# Fitting an antibody to serine O-acetyltransferase

The target is serine O-acetyltransferase from Aquitalea, an enzyme of cysteine biosynthesis. The site consists mostly of loops and includes the C-terminal tail of the sequence shown.

Target sequence: MGVRNGWIDHFFNDRWRYVRLLRQSEYNHNIGCFFLIRIFVEIRRRRLGRLLGYSIPLNAFGPGLALPHRGDIVVNSYARIGPNCRIHIGTNIGTQIGTLDEVPVMGRNCYIGPGAKLYGKIVIGDNVIIGANAVVNKSFPEGNCTIAGIPARVISEKSTVGLFSCGYEESGKE

Starting antibody Fv: VH: EVQLVESGGGLVQPGGSLRLSCAASGFTLNYFKVHWVRQAPGKGLEWVGLIDTLRGKTIYDPKFQDRATISADNSKNTAYLQMNSLRAEDTAVYYCAREYLYTIRYWGQGTLVTVSS VL: DIQMTQSPSSLSASVGDRVTITCRASRDIKDSLNWYQQKPGKAPKVLIYYAKALQEGVPSRFSGSGSGTDYTLTISSLQPEDFATYYCLQLYRKEKTFGQGTKVEIK

Computed backbone of the complex, before any changes:
């Protein structure tokens, strides 16, 4: 069974199907297409999300989102994360307790390591590596660094620049 | 490239209305909050309001709450500002601008509205 | 809502001078503050975002500092092209508030 059916494994790749459904649901919602089409695609997305552990709202992530593994990912609906980001499992991007819309925003080309927790009205710049199990409760707006720890701090100048050599070419630079 | 182009300015009678357009290019409007900011001749910047097009939510400075309406048409990638009951003090250059990372970052060039009889 | 008090309202300085502009918020704005430069007839241009992050393409002579309610924009060595009006903006609360502006005139 090992590598006999790469195209079959691709065809049944749940994470690939989830991203496809996410983007279709976003398209349907954003252009205001027929209610029945929107509902059909959204129901499939939500069912697959429940199986994979993904609670990812529409339009939270820019193009080129990578979901390398199945497992719990919970992102608040107010979060905004730029293009070409990769998010691992065990992660939460949430509000500050007692608030609705005080949530993180992140730039492009970020890596969100397994188990990372991001909370509050904070800014993470472009090209940031967030280490495994980091607790990010303050801003790192300059980007271009690695942050890690509980609570997170800059631990090096290593960034994601050069790590995501394939993928979406973004439009609109700051 | 990211671009915002305002249009719909010009001369308006007191008590009249204006409807300004903000055509966006180089980005999808629905992913970003869009702000309206105005500047009367010789005066400072004054925030009018914003629209979160993804959520269809608007927020206004209380000064404009009862006579301004901000909307968007995602299929046309365009945001709008409607203002009613115009007065001479509403004479200003009106800008639209895109938010990124909690920052009002990209600005249009502005459109002048003159309220005069 | 949050009041922003910007000072001074104007200043005159020579090329090479160190210029400091301050903004005070009526409550803690958690570094949610931008600095803008506006030249006559032009749209504002962001210099500093989130209190201290330098916008790409902005010269390193510009810097932001402060926290809580007190924030400062510094131009370390004023250049002729820095003649402009400068504004702060808080984005912490749902209603956004500009400072009244600081006109920098070069002698």
């Amino acid at each position: 069974m090992g590598v006999r059916n790469g195209w079959i494994d691709h065809f049944f790749n749940d994470r690939w199907r989830y991203v496809r459904l996410l983007r279709q649901s976003e398209y349907n919602h954003n252009i205001g297409c027929f209610f029945l089409i929107r509902i059909f695609v959204e129901i499939r997305r939500r069912r697959l999300g429940r199986l994979l552990g993904y609670s990812i709202p529409l339009n939270a992530f820019g193009p080129g989102l990578a979901l390398p593994h199945r497992g719990d990912i919970v992102v608040n609906s107010y979060a905004r994360i730029g293009p070409n980001c990769r998010i691992h499992i065990g992660t939460n991007i949430g509000t500050q307790i007692g608030t609705l819309d005080e949530v993180p925003v992140m730039g492009r080309n970020c890596y969100i390591g397994p188990g990372a927790k991001l909370y509050g009205k904070i800014v993470i710049g472009d090209n940031v590596i967030i280490g495994a199990n980091a607790v990010v409760n303050k801003s790192f707006p300059e980007g271009n660094c690695t942050i890690a720890g509980i609570p997170a701090r800059v631990i090096s100048e290593k960034s994601t620049v050069g790590l995501f050599s394939c993928g979406y070419e973004e439009s609109g630079k700051e | 490239e990211v671009q915002l182009v305002e249009s719909g300015g010009g001369l308006v009678q007191p008590g009249g209305s204006l409807r300004l357009s903000c055509a966006a290019s180089g980005f999808t409007l629905n992913y970003f909050k869009v702000h309206w900011v105005r500047q009367a001749p010789g005066k400072g910047l004054e925030w009018v309001g914003l629209i979160d097009t993804l959520r269809g939510k608007t927020i206004y400075d209380p000064k404009f709450q009862d006579r301004a309406t901000i909307s968007a048409d995602n299929s046309k990638n365009t945001a709008y500002l409607q203002m009613n009951s115009l007065r001479a003090e509403d004479t200003a250059v009106y800008y639209c601008a895109r938010e990124y990372l909690y920052t009002i970052r990209y600005w249009g060039q502005g459109t002048l509205v003159t309220v005069s009889s | 809502d949050i009041q922003m008090t910007q000072s001074p309202s104007s200043l005159s300085a020579s090329v090479g001078d160190r210029v400091t502009i301050t903004c005070r918020a009526s409550r803690d704005i958690k570094d949610s503050l931008n600095w803008y430069q506006q030249k006559p007839g032009k749209a504002p241009k962001v210099l500093i975002y989130y209190a201290k992050a330098l916008q790409e393409g902005v010269p390193s002579r510009f810097s932001g500092s402060g926290s809580g309610t007190d924030y400062t924009l510094t131009i370390s060595s004023l250049q002729p092209e820095d003649f402009a009006t400068y504004y702060c903006l808080q984005l912490y609360r749902k209603e956004k508030t500009f400072g009244q502006g600081t006109k920098v005139e070069i002698k």

Every structure and outcome here is a computer prediction, not a measurement. Numbering runs sequentially along each chain. Antibody residues are marked heavy or light, and all others belong to the target. Each step is compared with the baseline, the best design so far.

## Step 1

Problem: What happens with heavy L54K, heavy Y100I and light Y49L?

Solution: Predicted affinity decreases sharply. Heavy Tyr100 gives up its hydrogen bond to Asp126, and light Tyr49 its hold on Pro141. Heavy Lys54 gains hydrogen bonds to the target backbone but brings positive charge near Arg80. The starting design remains the baseline.

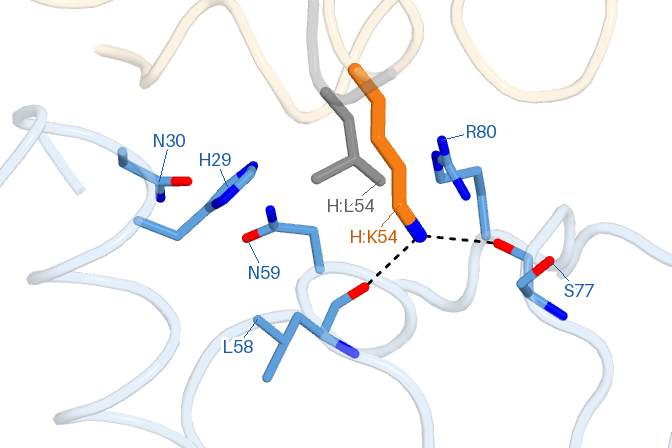
Heavy L54K, old side chain gray and new orange, with target Leu58, Asn59, Ser77 and Arg80 in blue. Each close-up shows one of several predicted models, with close polar atoms joined by dashes; the text counts only contacts that most of the models share.

## Step 2

Problem: How do light Y49F, A53S and Y92F fare?

Solution: The set is predicted to be neutral and is not kept. Light Phe49 loses a hydrogen bond but still rests against Pro141, light Ser53 adds contact with Glu142, and light Phe92 keeps the backbone bond to Lys121. Both tyrosine hydroxyls seem dispensable in this pose.

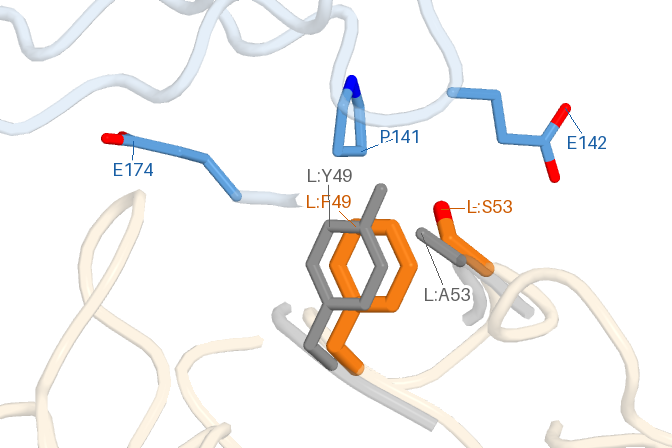
Light A53S and Y49F with target Pro141, Glu142 and Glu174.

## Step 3

Problem: What follows from heavy L54N, heavy R55S and light S32F?

Solution: Predicted affinity increases, and all three enter the baseline. Light Phe32 lies against Lys121 and Val123, where serine only grazed the lysine. The heavy substitutions surrender contacts but remove a positive charge near Arg80. Better packing or less repulsion could explain the gain. The antibody also shifts, letting heavy Gly26 and heavy Arg98 hydrogen-bond to the backbone of Gly172 in the tail.

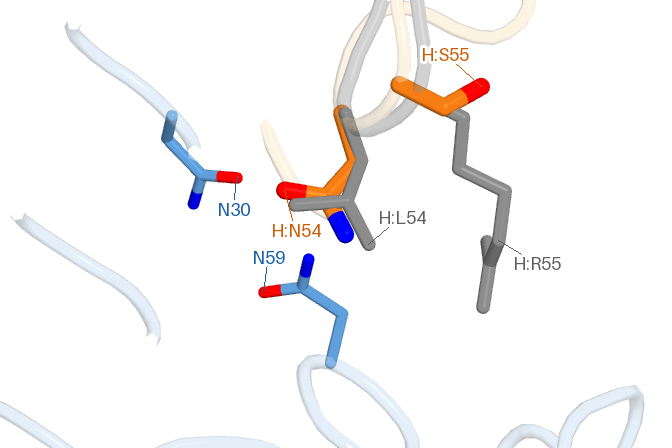
Heavy L54N and R55S near target Asn30 and Asn59, with the old binder overlaid on the new pose.

## Step 4

Problem: What do heavy F32V, heavy Y102S and light Y92M do?

Solution: They are predicted to weaken binding. Heavy Tyr102 covers Val105, Lys121 and Val123, a surface serine seems too small to span. Light Met92 loses the hydrogen bonds to Glu102 and Lys121, and heavy Val32 falls short of the tail.

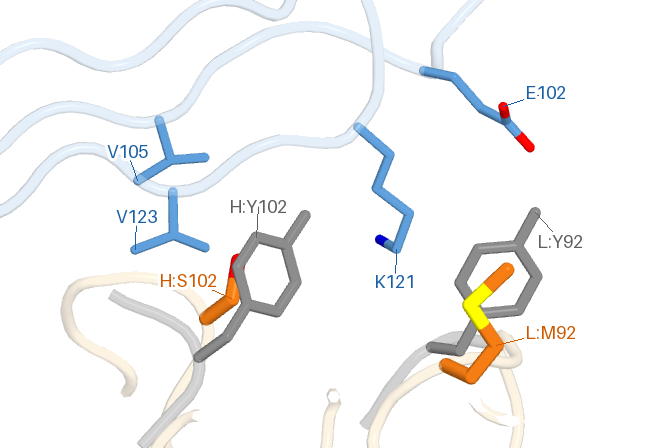
Heavy Y102S and light Y92M with target Glu102, Val105, Lys121 and Val123.

## Step 5

Problem: What about heavy G26H, T28N and L101H?

Solution: This set is predicted to be strongly deleterious. Heavy Leu101 lies along Val105, Met106 and Gly107, whereas the more polar histidine bonds to the backbone of Arg80 and Met106 in a shifted pose. Both hydrogen bonds to Gly172 disappear, so the cost may arise at either patch.

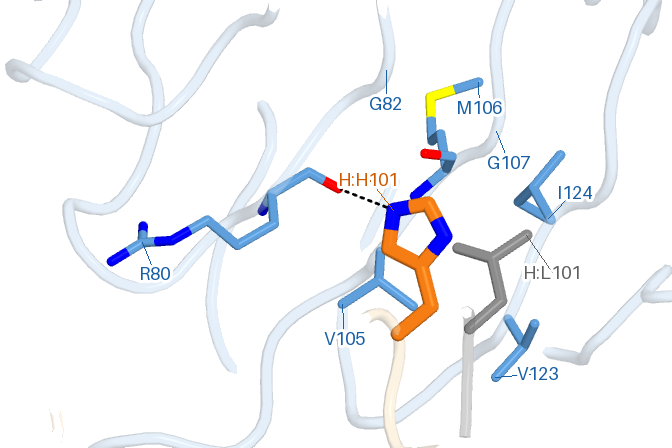
Heavy L101H with target Arg80, Val105, Met106 and Gly107.

## Step 6

Problem: Where do heavy Y100S, heavy Y106N and light Y49L lead?

Solution: Predicted affinity decreases. Heavy Ser100 bonds to Glu174, apparently a poor exchange for the tyrosine's packing and its bonds to Asp126 and the Arg108 backbone. Heavy Asn106 has no stable partner, and light Leu49 again misses Pro141.

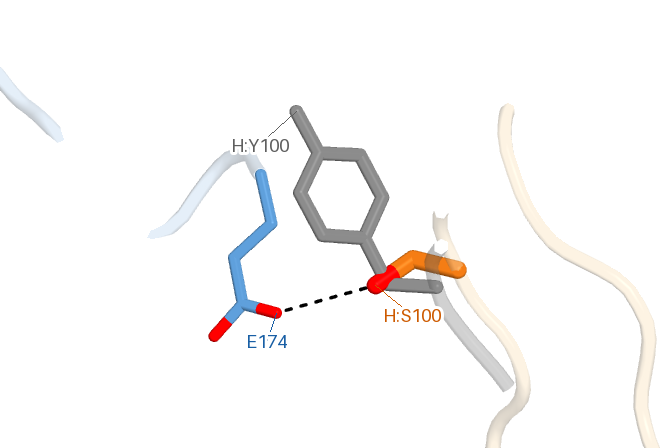
Heavy Y100S near target Glu174, with the old binder overlaid on the new pose.

## Step 7

Problem: What is the effect of light Y50R, A53G and Y92P?

Solution: Predicted affinity drops steeply. The variant cannot be placed reliably, so its contacts are unknown. In the baseline, light Tyr50 engages Ser139 and Pro141, while light Tyr92 bonds to Glu102 and Lys121. Losing both rings, or constraining a loop with proline, may be responsible.

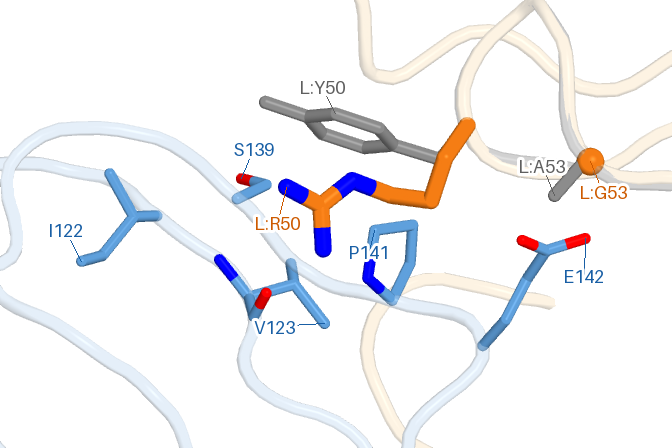
Light Y50R and A53G, overlaid on the baseline pose, with target Ser139, Pro141 and Glu142.

## Step 8

Problem: How does the design respond to heavy Y102A, R105K and Y106N?

Solution: The substitutions are predicted to weaken binding. Heavy Ala102 scarcely reaches Val105 and Val123. Heavy Lys105 keeps the charge but loses the salt bridge to Glu174, suggesting that arginine's reach and shape matter.

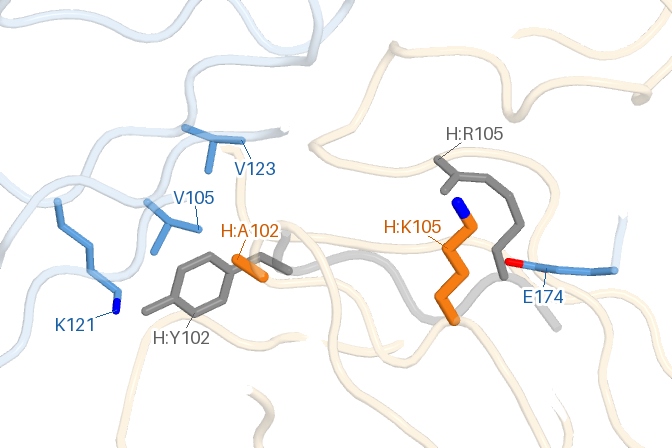
Heavy Y102A and R105K with target Val105, Lys121, Val123 and Glu174.

## Step 9

Problem: What comes of heavy F32Y, heavy L101Y and light A53V?

Solution: Predicted affinity decreases greatly. Local contacts alone do not explain this, since heavy Tyr101 adds packing and bonds to the backbone of Ile124 and Gly125, and heavy Tyr32 bonds to Lys173. However, the antibody moves and loses contacts with Gly172, perhaps to accommodate the ring that replaces leucine.

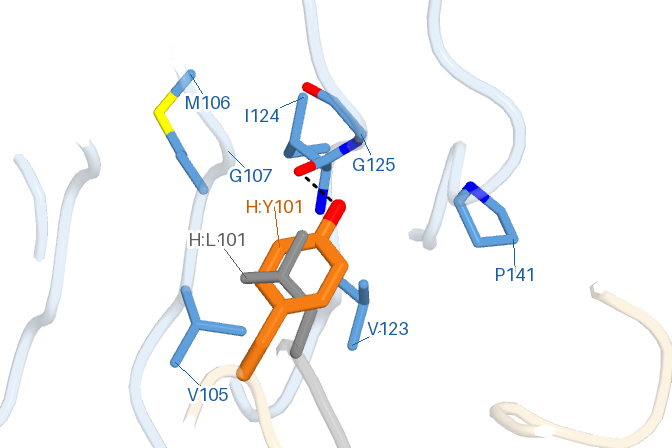
Heavy L101Y with target Met106, Val123, Ile124 and Gly125.

## Step 10

Problem: How do heavy Y31T, heavy R105Y and light F32Y compare with the baseline?

Solution: Together they are predicted to be deleterious. Light Tyr32 keeps the ring's packing and adds a bond to the Lys121 backbone. That apparently cannot offset heavy Tyr105 losing the Glu174 salt bridge and heavy Thr31 trading Pro63 for Asn59.

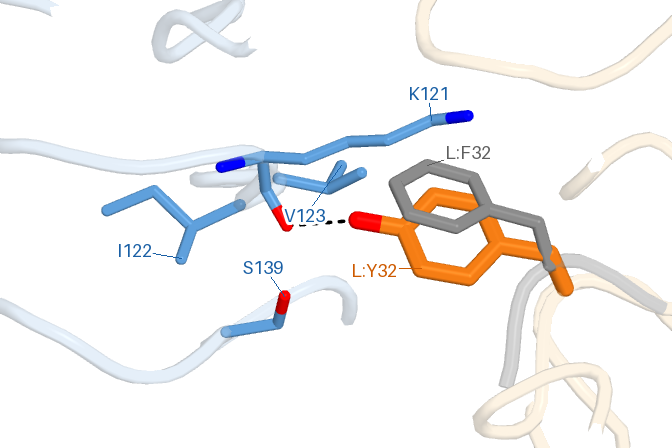
Light F32Y with target Lys121, Val123 and Ser139.

## Step 11

Problem: What should we expect from heavy Y102R, heavy R105Y and light Y50Q?

Solution: Binding is predicted to weaken. Heavy Arg102 preserves the tyrosine's packing partners but sets a like charge beside Lys121. The Glu174 salt bridge is lost again, and light Gln50 lets go of Ser139.

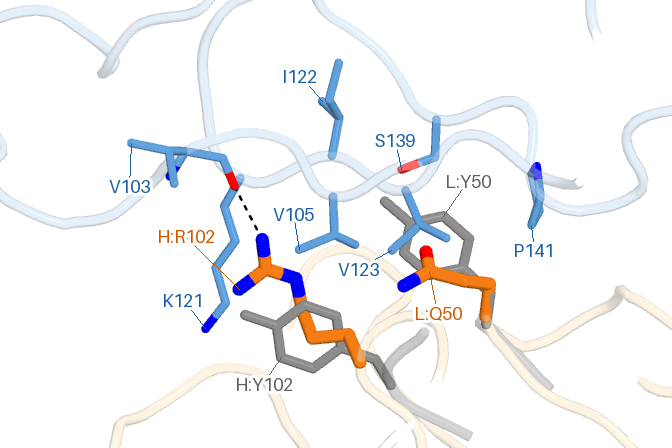
Heavy Y102R and light Y50Q with target Lys121, Val123, Ser139 and Pro141.

## Step 12

Problem: What results from heavy L101V, light F32I and light Y92F?

Solution: Predicted affinity falls sharply. No dependable pose emerges to explain why. Light Y92F belonged to the neutral set in step 2, though the tyrosine has since gained a bond to Glu102. The smaller, beta-branched valine and isoleucine may also fit poorly despite being hydrophobic.

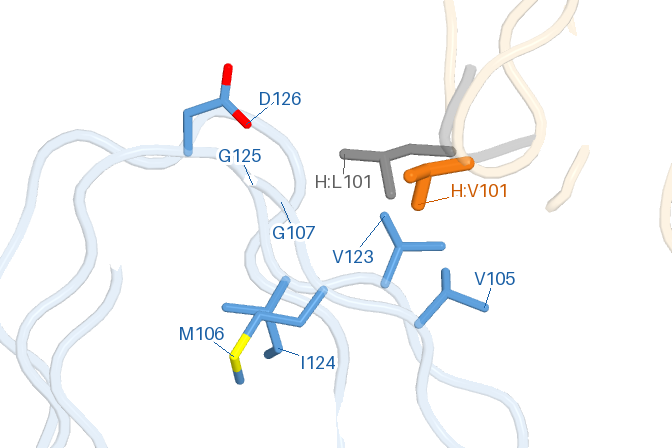
Heavy L101V, overlaid on the baseline pose, with target Val105, Met106 and Gly107.

## Step 13

Problem: What happens with heavy F32Y, heavy S55P and light K52Y?

Solution: The set is predicted to be beneficial and becomes the baseline. Where phenylalanine only brushed the tail, heavy Tyr32 hydrogen-bonds to Arg108 and Glu170, and heavy Tyr100 gains another bond to Arg108. Heavy Pro55 and light Tyr52 make only glancing contacts. The added hydroxyl is a plausible contributor, but it is not tested alone, and step 9 shows that its partners depend on context.

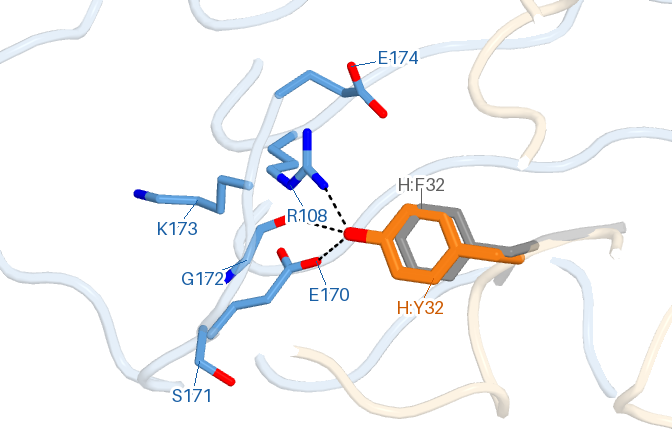
Heavy F32Y with target Arg108 and Glu170 through Glu174.

## Step 14

Problem: How do heavy L101Q, light K30H and light F32M fare?

Solution: They are predicted to weaken binding severely. Heavy Gln101 exchanges packing against Met106 for hydrogen bonds to Ile124 and Asp126, while light Met32 loses Val123. Light position 30 stays clear of the target. The pose changes, and new polar bonds again seem unable to make up for lost fit.

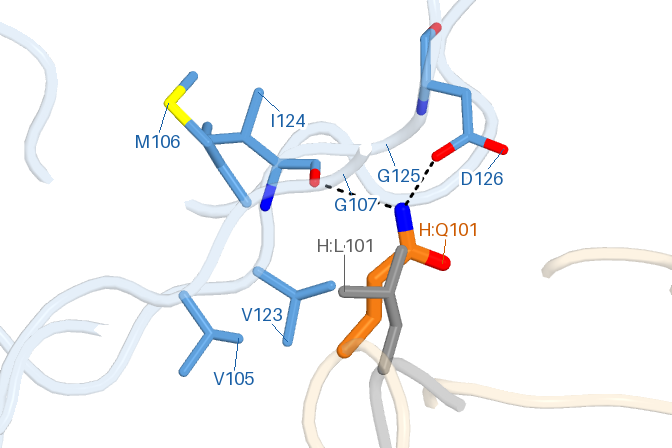
Heavy L101Q with target Met106, Gly107, Ile124 and Asp126.

## Step 15

Problem: What do heavy Y31R, heavy Y106R and light Y49L do?

Solution: Predicted affinity decreases. Heavy Arg31 leaves Pro63 and Tyr168 for Asn59 and Gly62, heavy Arg106 swaps Glu174 packing for a bond to the Lys173 backbone, and light Leu49 loses Pro141. Any of the missing rings could account for the decline.

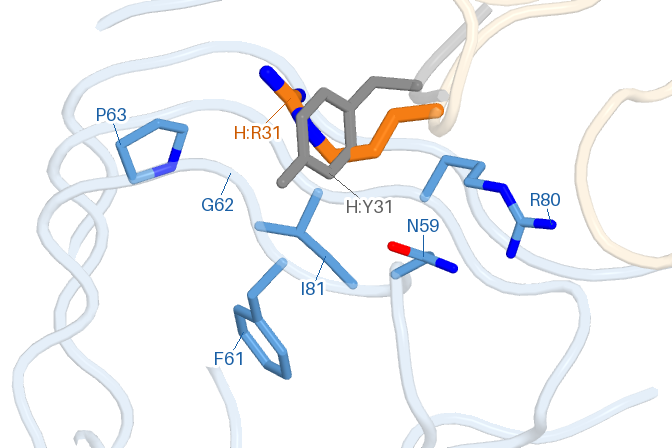
Heavy Y31R near target Asn59, Gly62 and Pro63, with the old binder overlaid on the new pose.

## What this target wants

The best design comes from step 13, with predicted affinity far above the start. It carries heavy F32Y, L54N and R55P (by way of serine), plus light S32F and K52Y.

Final sequence: VH: EVQLVESGGGLVQPGGSLRLSCAASGFTLNYYKVHWVRQAPGKGLEWVGLIDTNPGKTIYDPKFQDRATISADNSKNTAYLQMNSLRAEDTAVYYCAREYLYTIRYWGQGTLVTVSS VL: DIQMTQSPSSLSASVGDRVTITCRASRDIKDFLNWYQQKPGKAPKVLIYYAYALQEGVPSRFSGSGSGTDYTLTISSLQPEDFATYYCLQLYRKEKTFGQGTKVEIK

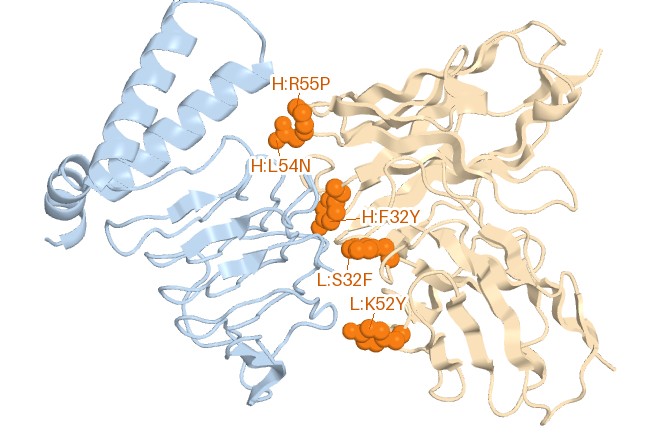
The final complex, target pale blue and binder pale orange, with side chains that differ from the start as orange spheres.

Because substitutions come in groups, preferences at single positions are inferences. At the center, the predictions favor heavy Tyr100 bonding to Arg108 and Asp126, heavy Leu101 against Met106 and Gly107, and the rings of heavy Tyr102 and light Phe32 over Lys121 and Val123. Nearby, they favor aromatic side chains at light 49 and 50 around Pro141, and light Tyr92 bonding to Glu102 and Lys121. Along the tail, they favor heavy Tyr32 reaching Glu170, heavy Gly26 and heavy Arg98 holding Gly172, and heavy Arg105 pairing with Glu174.

The predictions disfavor replacing heavy Leu101, shrinking the contacting rings, and placing positive charge beside Arg80 or Lys121. Above all, they disfavor gaining a local hydrogen bond at the price of the antibody's hold on the tail.